# Nanobody mutations against a Dictyosteliaceae UspA domain-containing protein

Target, a UspA domain-containing protein from Dictyosteliaceae: MKYLISLDGSQQSHKAFELAENLYKPGDHMHIVTITKPKQPLEKGEELLERYEQLCAEKGIKNERIMLKSQDVGIGLEQAISDYSIDILILGTRGMNTLKKIFINSVSNYAMNHAACDVIIAK

Starting nanobody, numbered sequentially along the chain: QVQLVESGGGVVQPGRSLRLSCAASGSGIRIDSMGWYRQAPGKQRELVASIVVSDGDTNYADSVKGRFTISRDNSKNTMYLQMNSLKPEDTAVYYCYAYITTSLPGGVDQLHRYWGQGTQVTVSS

Modelled complex:
């Protein structure tokens, strides 16, 4: 099972990681992604990736980092899902209405032409 | 393959200067940004300076502002760190890094970070 978790530094994105951690089994692969706007510095995203890589290593979780620049977060997530053949996207609830609107609009166009992955919202 | 090769480290007296270099090599690479981290014994790695290739924007740690200058030579794909007025607390291993971009559909760029091998800077009398 290939998981994708989008990290933004919020407690809600941390809960998404914790849910993925609870679902994780040997042979699974945890993908952690940060998405930065094109004109924004990368340092925050880098710090998040390093923190969660360390958490994965401490728990023996096989993982891979993904660092993206994209003007549209939903489009960035779609590319990560496609390129890494993600089975399950796990999102937190913070900013979910905004992300959900963007993601649903992009996924609707994508789903007309492609299969979508499963999505879980961690509360 | 992307390789970063650092040079210019050494042992110097307080108040002196050093210039570090970082040369990036690889076929068809596109660099988003480059910079320097340092790590003193028993300390966490800390950002020292960075430069964004597209517009030349720089950023510095407060501890080095006014003393260190980061620059880049586009013709040689090389980044420099001019370190003036060196202090004993600047003693560390200095690592260059670069973010290399890969273009994806939809105007998305993926960033990959590469590290140099590290070069020792020691400031002591």
């Amino acid at each position: 099972m290939k998981y994708l978790i989008s990290l933004d530094g919020s407690q809600q994105s941390h809960k998404a990681f914790e849910l993925a951690e609870n679902l994780y089994k040997p042979g699974d692969h945890m993908h952690i992604v940060t998405i930065t706007k094109p004109k924004q510095p990368l340092e925050k995203g880098e710090e998040l990736l390093e923190r969660y890589e360390q958490l994965c290593a401490e728990k023996g979780i096989k993982n891979e980092r993904i660092m993206l620049k994209s003007q549209d977060v939903g489009i960035g997530l779609e590319q990560a899902i496609s390129d890494y053949s993600i089975d399950i996207l796990i999102l937190g609830t913070r900013g979910m209405n905004t992300l959900k609107k963007i993601f649903i609009n992009s996924v609707s166009n994508y789903a007309m032409n492609h299969a979508a992955c499963d999505v879980i919202i961690a509360k | 393959q992307v390789q970063l090769v650092e040079s210019g480290g050494g042992v110097v007296q307080p108040g002196r200067s050093l210039r570090l270099s970082c040369a990036a090599s690889g076929s068809g690479i596109r660099i988003d940004s480059m910079g320097w981290y340092r790590q003193a014994p028993g300390k966490q790695r800390e950002l020292v300076a960075s430069i964004v290739v597209s517009d030349g924007d720089t950023n510095y740690a407060d501890s080095v502002k006014g003393r260190f200058t980061i620059s880049r030579d586009n013709s040689k794909n090389t980044m420099y760190l001019q370190m003036n007025s060196l202090k004993p607390e600047d003693t560390a291993v200095y690592y260059c890094y670069a973010y290399i971009t890969t273009s994806l559909p939809g105007g998305v760029d993926q960033l990959h970070r590469y590290w140099g091998q590290g070069t020792q800077v020691t400031v002591s009398s």

All structures here were computed, and each effect on binding reflects how a prediction model judged the interface, with nothing measured experimentally.

1. D109S, in CDR3, left predicted binding essentially unchanged. Aspartate and serine both made the same backbone-to-backbone hydrogen bond with target K69. That bond uses no side-chain atoms, which probably explains the tolerance. The starting nanobody remained the parent.

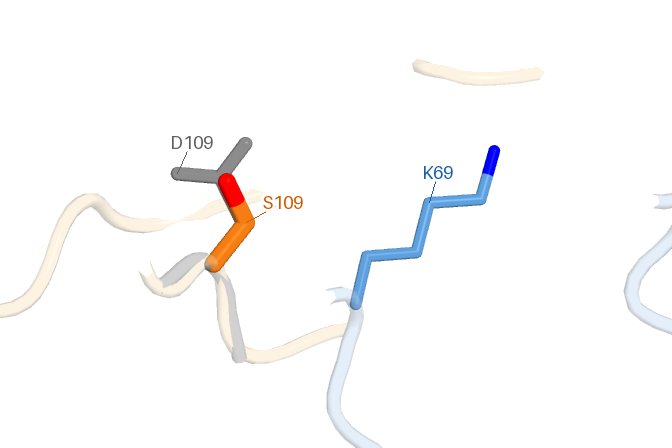
D109S is shown beside target K69, with the old side chain in gray, the new one in orange and the target in blue. Each close-up shows one of several predicted models, with close polar atoms joined by dashes; only those that persist from model to model count as bonds in the text.

2. V108D, also in CDR3, was predicted to weaken binding severely. The valine had nestled among target L68, S70, I75, G76 and Q79, whereas the mutant could not be placed reliably on the target. A carboxylate in this largely nonpolar site would presumably shed its water without finding a compensating charge. The mutation was dropped.

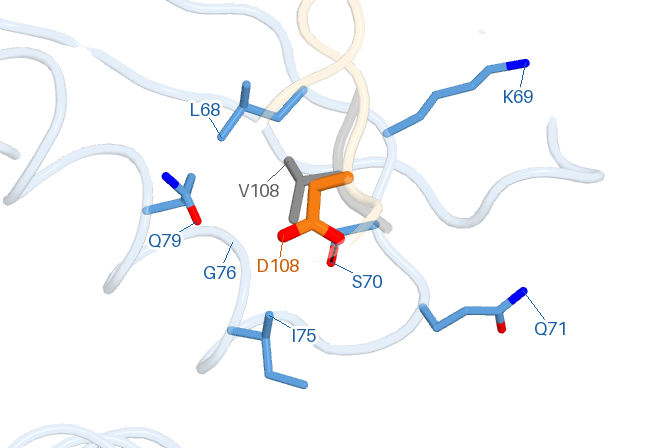
V108D is shown among target L68, K69, S70, Q71, I75, G76 and Q79.

3. With S54A/Y99F/G106R, predicted binding was stronger. In CDR3, Y99 had rested against target L42 and M67 and hydrogen-bonded to E46. Phenylalanine gave up that bond but packed against all three and E43 as well. Where G106 had only grazed target I75, arginine lay against it and formed a salt bridge with E78. Position 54, in CDR2, made no lasting contact in either form. Elsewhere, binder R45 paired with target E50 and binder Y97 met target E43, while binder V108 lost target G76. Both the ring's broader packing and the new charge pair were plausible contributors, but their effects could not be separated. This candidate became the parent.

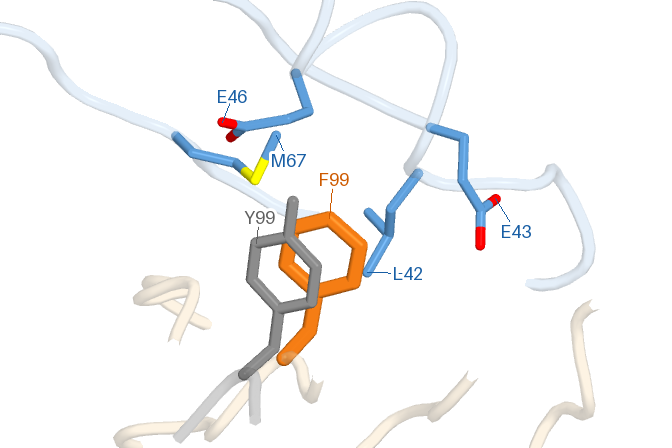
Y99F is shown with target L42, E43, E46 and M67.

4. S50I/F99W/L104A was predicted to impair binding. In CDR2, isoleucine packed against target E43, which the serine had hardly reached. In CDR3, tryptophan kept target L42, E46 and M67 but lost E43, and trimming L104 to alanine removed its contact with target Q79. Binder D32 and V108 gained some packing, but the salt bridge from binder R45 to target E50 disappeared. The bulkier residues may have shifted how the nanobody sat, or the leucine may have been missed. The parent was retained.

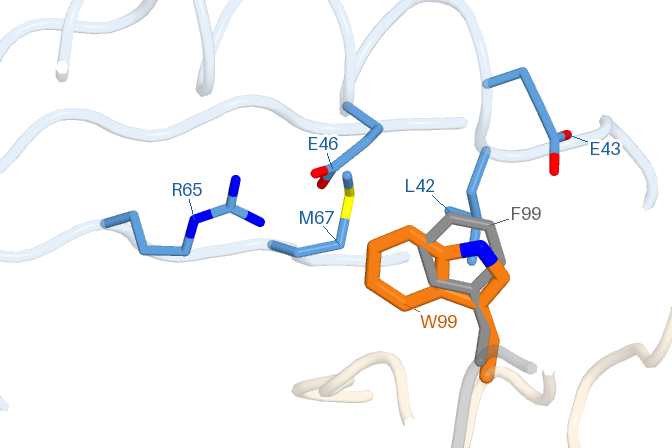
F99W is shown against target L42, E43, E46, R65 and M67.

5. Q110L, in CDR3, made no appreciable difference to predicted binding. Leucine preserved the packing against target L68 but could not replace glutamine's hydrogen bond to target Y84. Either that bond contributed little or the more hydrophobic side chain made up for it. The parent kept Q110.

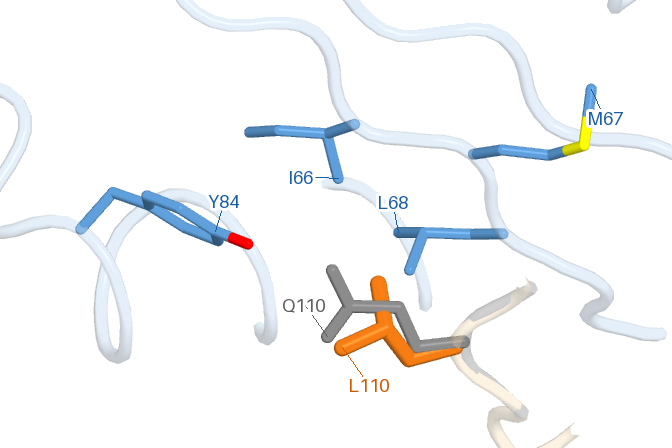
Q110L is shown near target I66, M67, L68 and Y84.

6. For S33H/P105A/R113K, predicted binding was weaker. The CDR1 histidine turned a glancing contact with target L42 into packing and hydrogen-bonded to E43. In CDR3, alanine largely gave up the proline's contact with target Q79, although binder R106 and V108 now reached that residue. Lysine kept the arginine's salt bridges with target E46 and E50 without its close approach to R65. Meanwhile, binder Y97 and L111 lost their packing against target E43 and L68, respectively. Those losses may have outweighed the gains, but no single mutation could be blamed, and none was kept.

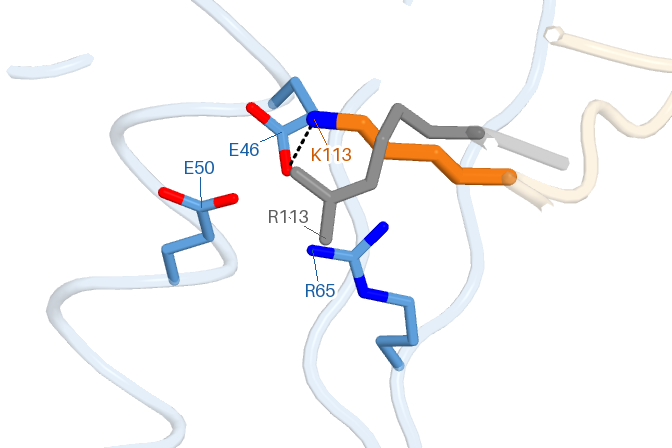
R113K is shown with target E46, E50 and R65.

7. R113I, in CDR3, was predicted to strengthen binding. The arginine had formed salt bridges with target E46 and E50, but it also sat close to the positively charged target R65. Isoleucine retained only the packing against E46. The salt bridges may have been worth less than the combined cost of repulsion and of partly burying a flexible, charged side chain. A compact nonpolar residue would avoid both costs. This candidate became the parent, adding R113I to S54A/Y99F/G106R.

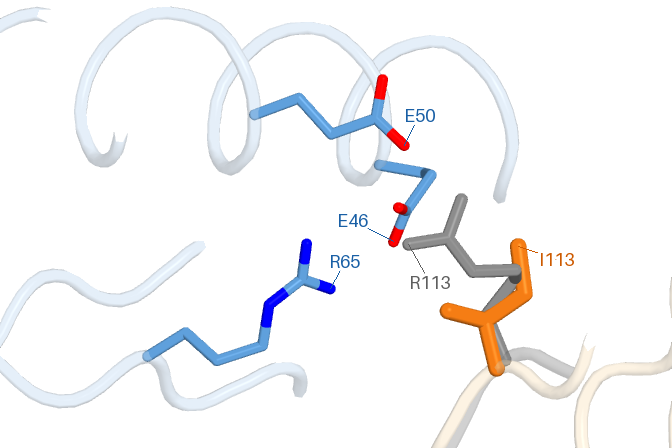
R113I is shown beside target E46, E50 and R65.

8. R30I/F99Y/R106G was predicted to impair binding greatly. Position 30, in CDR1, had no stable target contact before or after. The other mutations restored the starting CDR3 residues: tyrosine regained its hydrogen bond to target E46 but lost E43, and glycine gave up the salt bridge with target E78 and nearly all contact with I75. Binder S50 gained a hydrogen bond to target E43, while binder D32, Y37 and Y97 lost interactions. The result supported the value of F99 and R106 as a pair without showing which mattered more, and the parent stood.

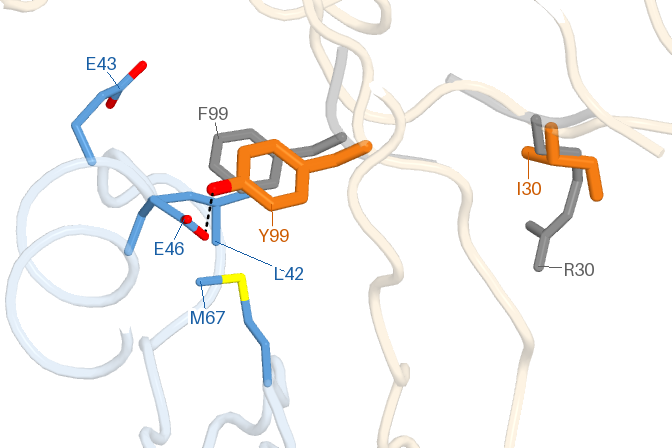
F99Y and R30I are shown with target L42, E43, E46 and M67.

9. S50G/R106W/D109E gave much weaker predicted binding and was set aside. No dependable model of the complex emerged, leaving only the parent's contacts as a guide. Binder S50 had merely brushed target E43, and binder D109 had held target K69 through its backbone. R106W necessarily removed the charge that paired with target E78, making it a reasonable suspect, though a glycine at position 50 could also have loosened the nanobody's own strand.

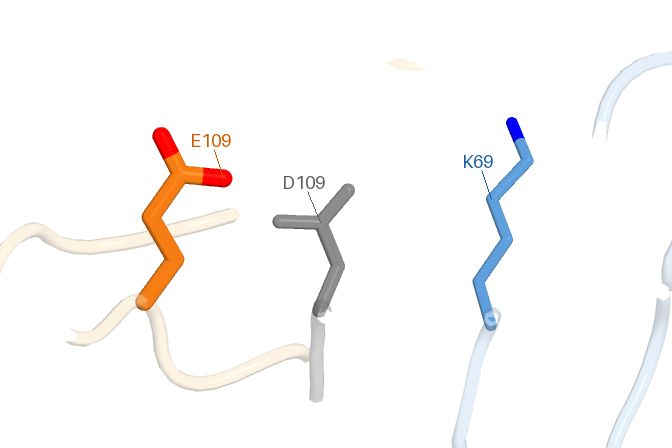
D109E is shown near target K69, with the variant laid onto the parent's pose.

10. D32T/Y97R/F99Y was predicted to weaken binding sharply. In CDR1, D32 had packed against target L42 and formed a salt bridge with K69, and threonine did neither. At the base of CDR3, arginine replaced Y97's packing and hydrogen bond to target E43 with salt bridges to E43 and E46. Y99 again traded target E43 for a hydrogen bond to E46, and framework Y37 lost its bond to target E47. The new charge pairs apparently could not offset these losses, so the parent was unchanged.

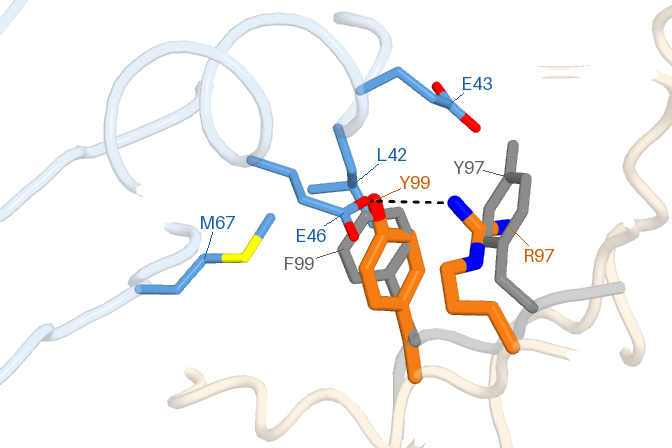
F99Y and Y97R are shown against target L42, E43, E46 and M67.

11. With F99L alone, predicted binding was far weaker. The phenylalanine had spanned target L42, E43 and E46 on a helix and M67 on a strand, and the leucine variant had no trustworthy placement. Hydrophobicity alone therefore seemed insufficient, and the site probably needed the reach and flat face of the ring. F99 stayed.

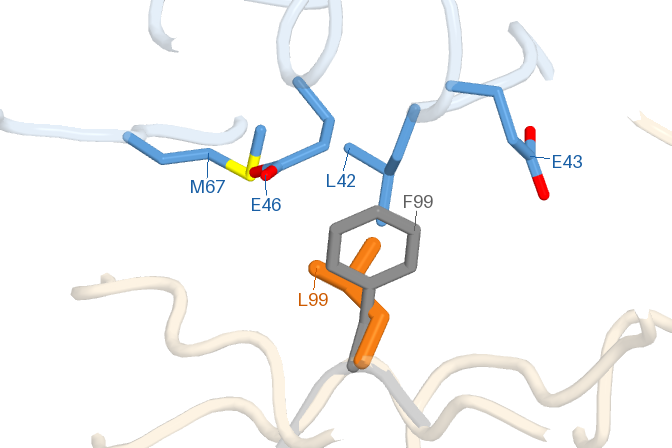
F99L is superimposed on the parent's pose beside target L42, E43, E46 and M67.

12. F99R/Q110D/L111Q, all in CDR3, was predicted to impair binding severely. In the parent, F99 and L111 shared target L42 and M67, with L111 also touching L68 and K69 and making a backbone hydrogen bond to M67. Binder Q110 lay against target L68 and bonded to Y84. The mutant's binding mode was too uncertain to interpret, but charged and polar side chains were probably a poor match for this hydrophobic patch. The candidate was discarded.

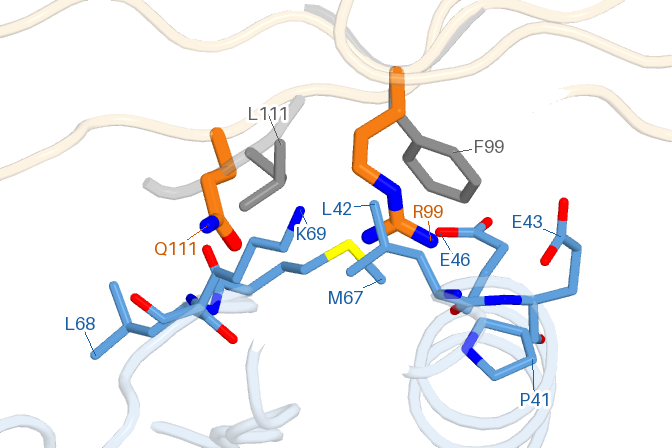
L111Q and F99R are overlaid on the parent's pose with target P41, L42, E43, E46, M67, L68 and K69.

13. After D32E, in CDR1, predicted binding was about the same. Glutamate preserved both the packing against target L42 and the salt bridge with K69, suggesting that either length of acid fitted. Binder D109 also gained packing and a salt bridge with target K69, to no evident benefit. The parent kept D32.

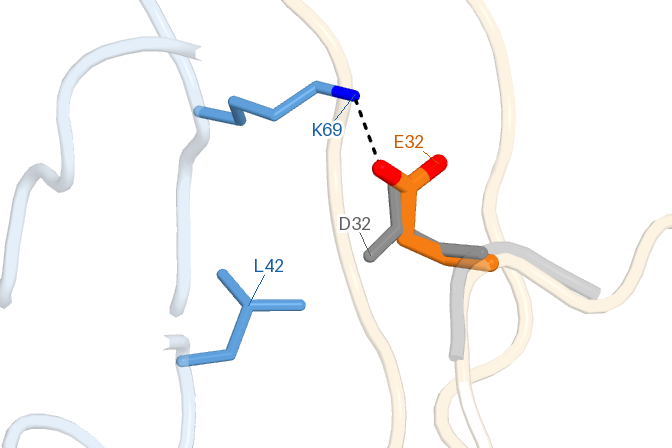
D32E is shown with target L42 and K69.

14. Y97E, in CDR3, was predicted to weaken binding greatly. The tyrosine's packing and hydrogen bond with target E43 vanished, and the glutamate sat close to target E46. Nearby, binder F99 lost target E43, binder D32 lost target L42, and framework Y37 moved its hydrogen bond from target E47 to E46. Repulsion from the acidic helix likely compounded the loss of the ring. The mutation was not carried forward.

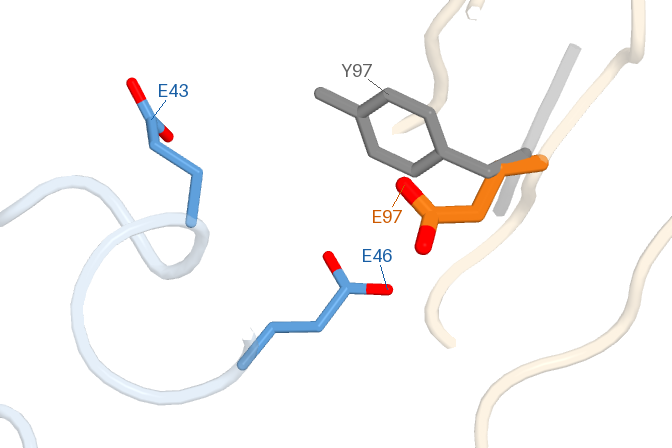
Y97E is shown beside target E43 and E46.

15. For D32T/Y97W/L111M, predicted binding was much weaker. The complex could not be modelled with confidence, so the cause remained open. Threonine removed the charge that paired with target K69, tryptophan lacked the tyrosine's hydroxyl and added bulk beside target E43, and methionine replaced a branched side chain against target L42 and M67 with a more flexible one. The parent was retained.

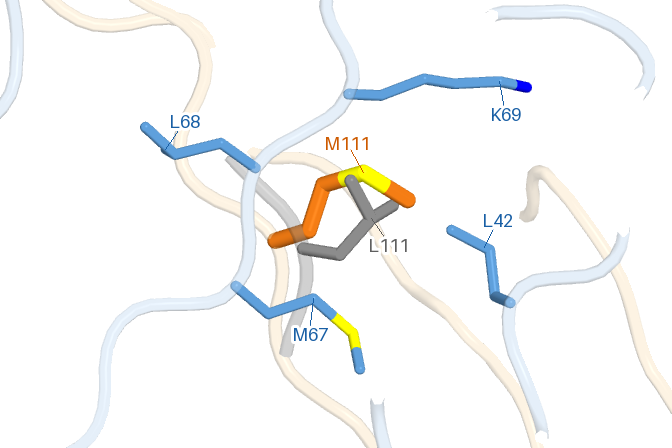
L111M is laid onto the parent's pose among target L42, M67, L68 and K69.

16. F99Y/H112N/I113R, all in CDR3, was predicted to impair binding. Tyrosine hydrogen-bonded to target E46 but packed only against L42 and M67. Arginine recovered its salt bridges with target E46 and E50, along with its proximity to R65, and position 112 made no persistent contact either way. Binder S50 gained a hydrogen bond, while binder D32, Y37 and Y97 lost interactions. This was consistent with a preference for nonpolar residues at 99 and 113, and the candidate was dropped.

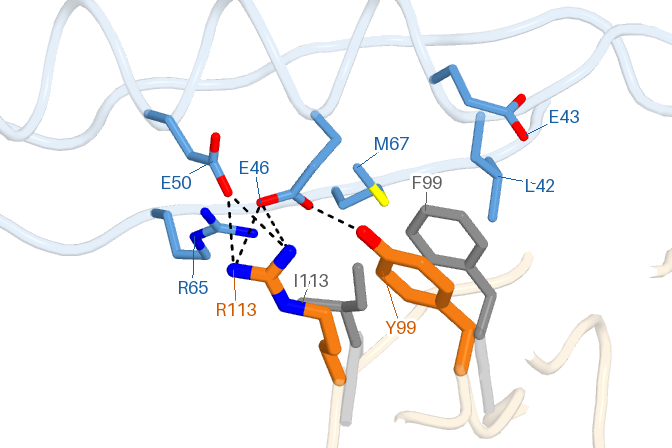
F99Y and I113R are shown with target L42, E43, E46, E50, R65 and M67.

The best design overall was candidate 7, carrying S54A/Y99F/G106R/R113I. Its interface was modelled with confidence, and its predicted binding was far stronger than that of the starting nanobody.

Its sequence: QVQLVESGGGVVQPGRSLRLSCAASGSGIRIDSMGWYRQAPGKQRELVASIVVADGDTNYADSVKGRFTISRDNSKNTMYLQMNSLKPEDTAVYYCYAFITTSLPRGVDQLHIYWGQGTQVTVSS

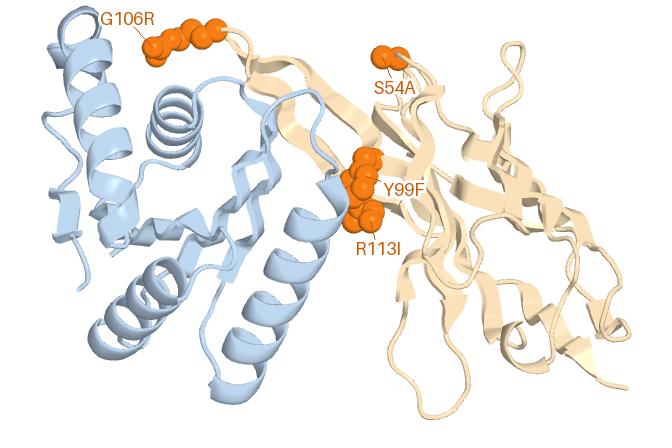
The whole final complex is shown with the target in pale blue, the binder in pale orange and the side chains that differ from the start as orange spheres.

The predictions favored a binder that covered the target's hydrophobic surface with CDR3: F99 and L111 over target L42 and M67, and V108 against target L68 and I75. Backbone hydrogen bonds from binder 109 and 111 secured the loop to the target strand at K69 and M67. Along the acidic helix, the preferred binder residues were tyrosine at 97 and nonpolar isoleucine at 113, supported by framework Y37, R45 and L47. Complementary charges completed the interface, with an acid at binder 32 facing target K69 and arginine at binder 106 facing target E78, although neither charge was removed in isolation. Serine at 109 and leucine at 110 were tolerated.

The clearest things to avoid were an acid at binder 97 or 108 and leucine in place of the ring at 99. Tyrosine, tryptophan and arginine at 99 also fared worse than phenylalanine, though always alongside other mutations. Extra salt bridges did not reliably improve predicted binding, and well-fitted packing appeared to matter more.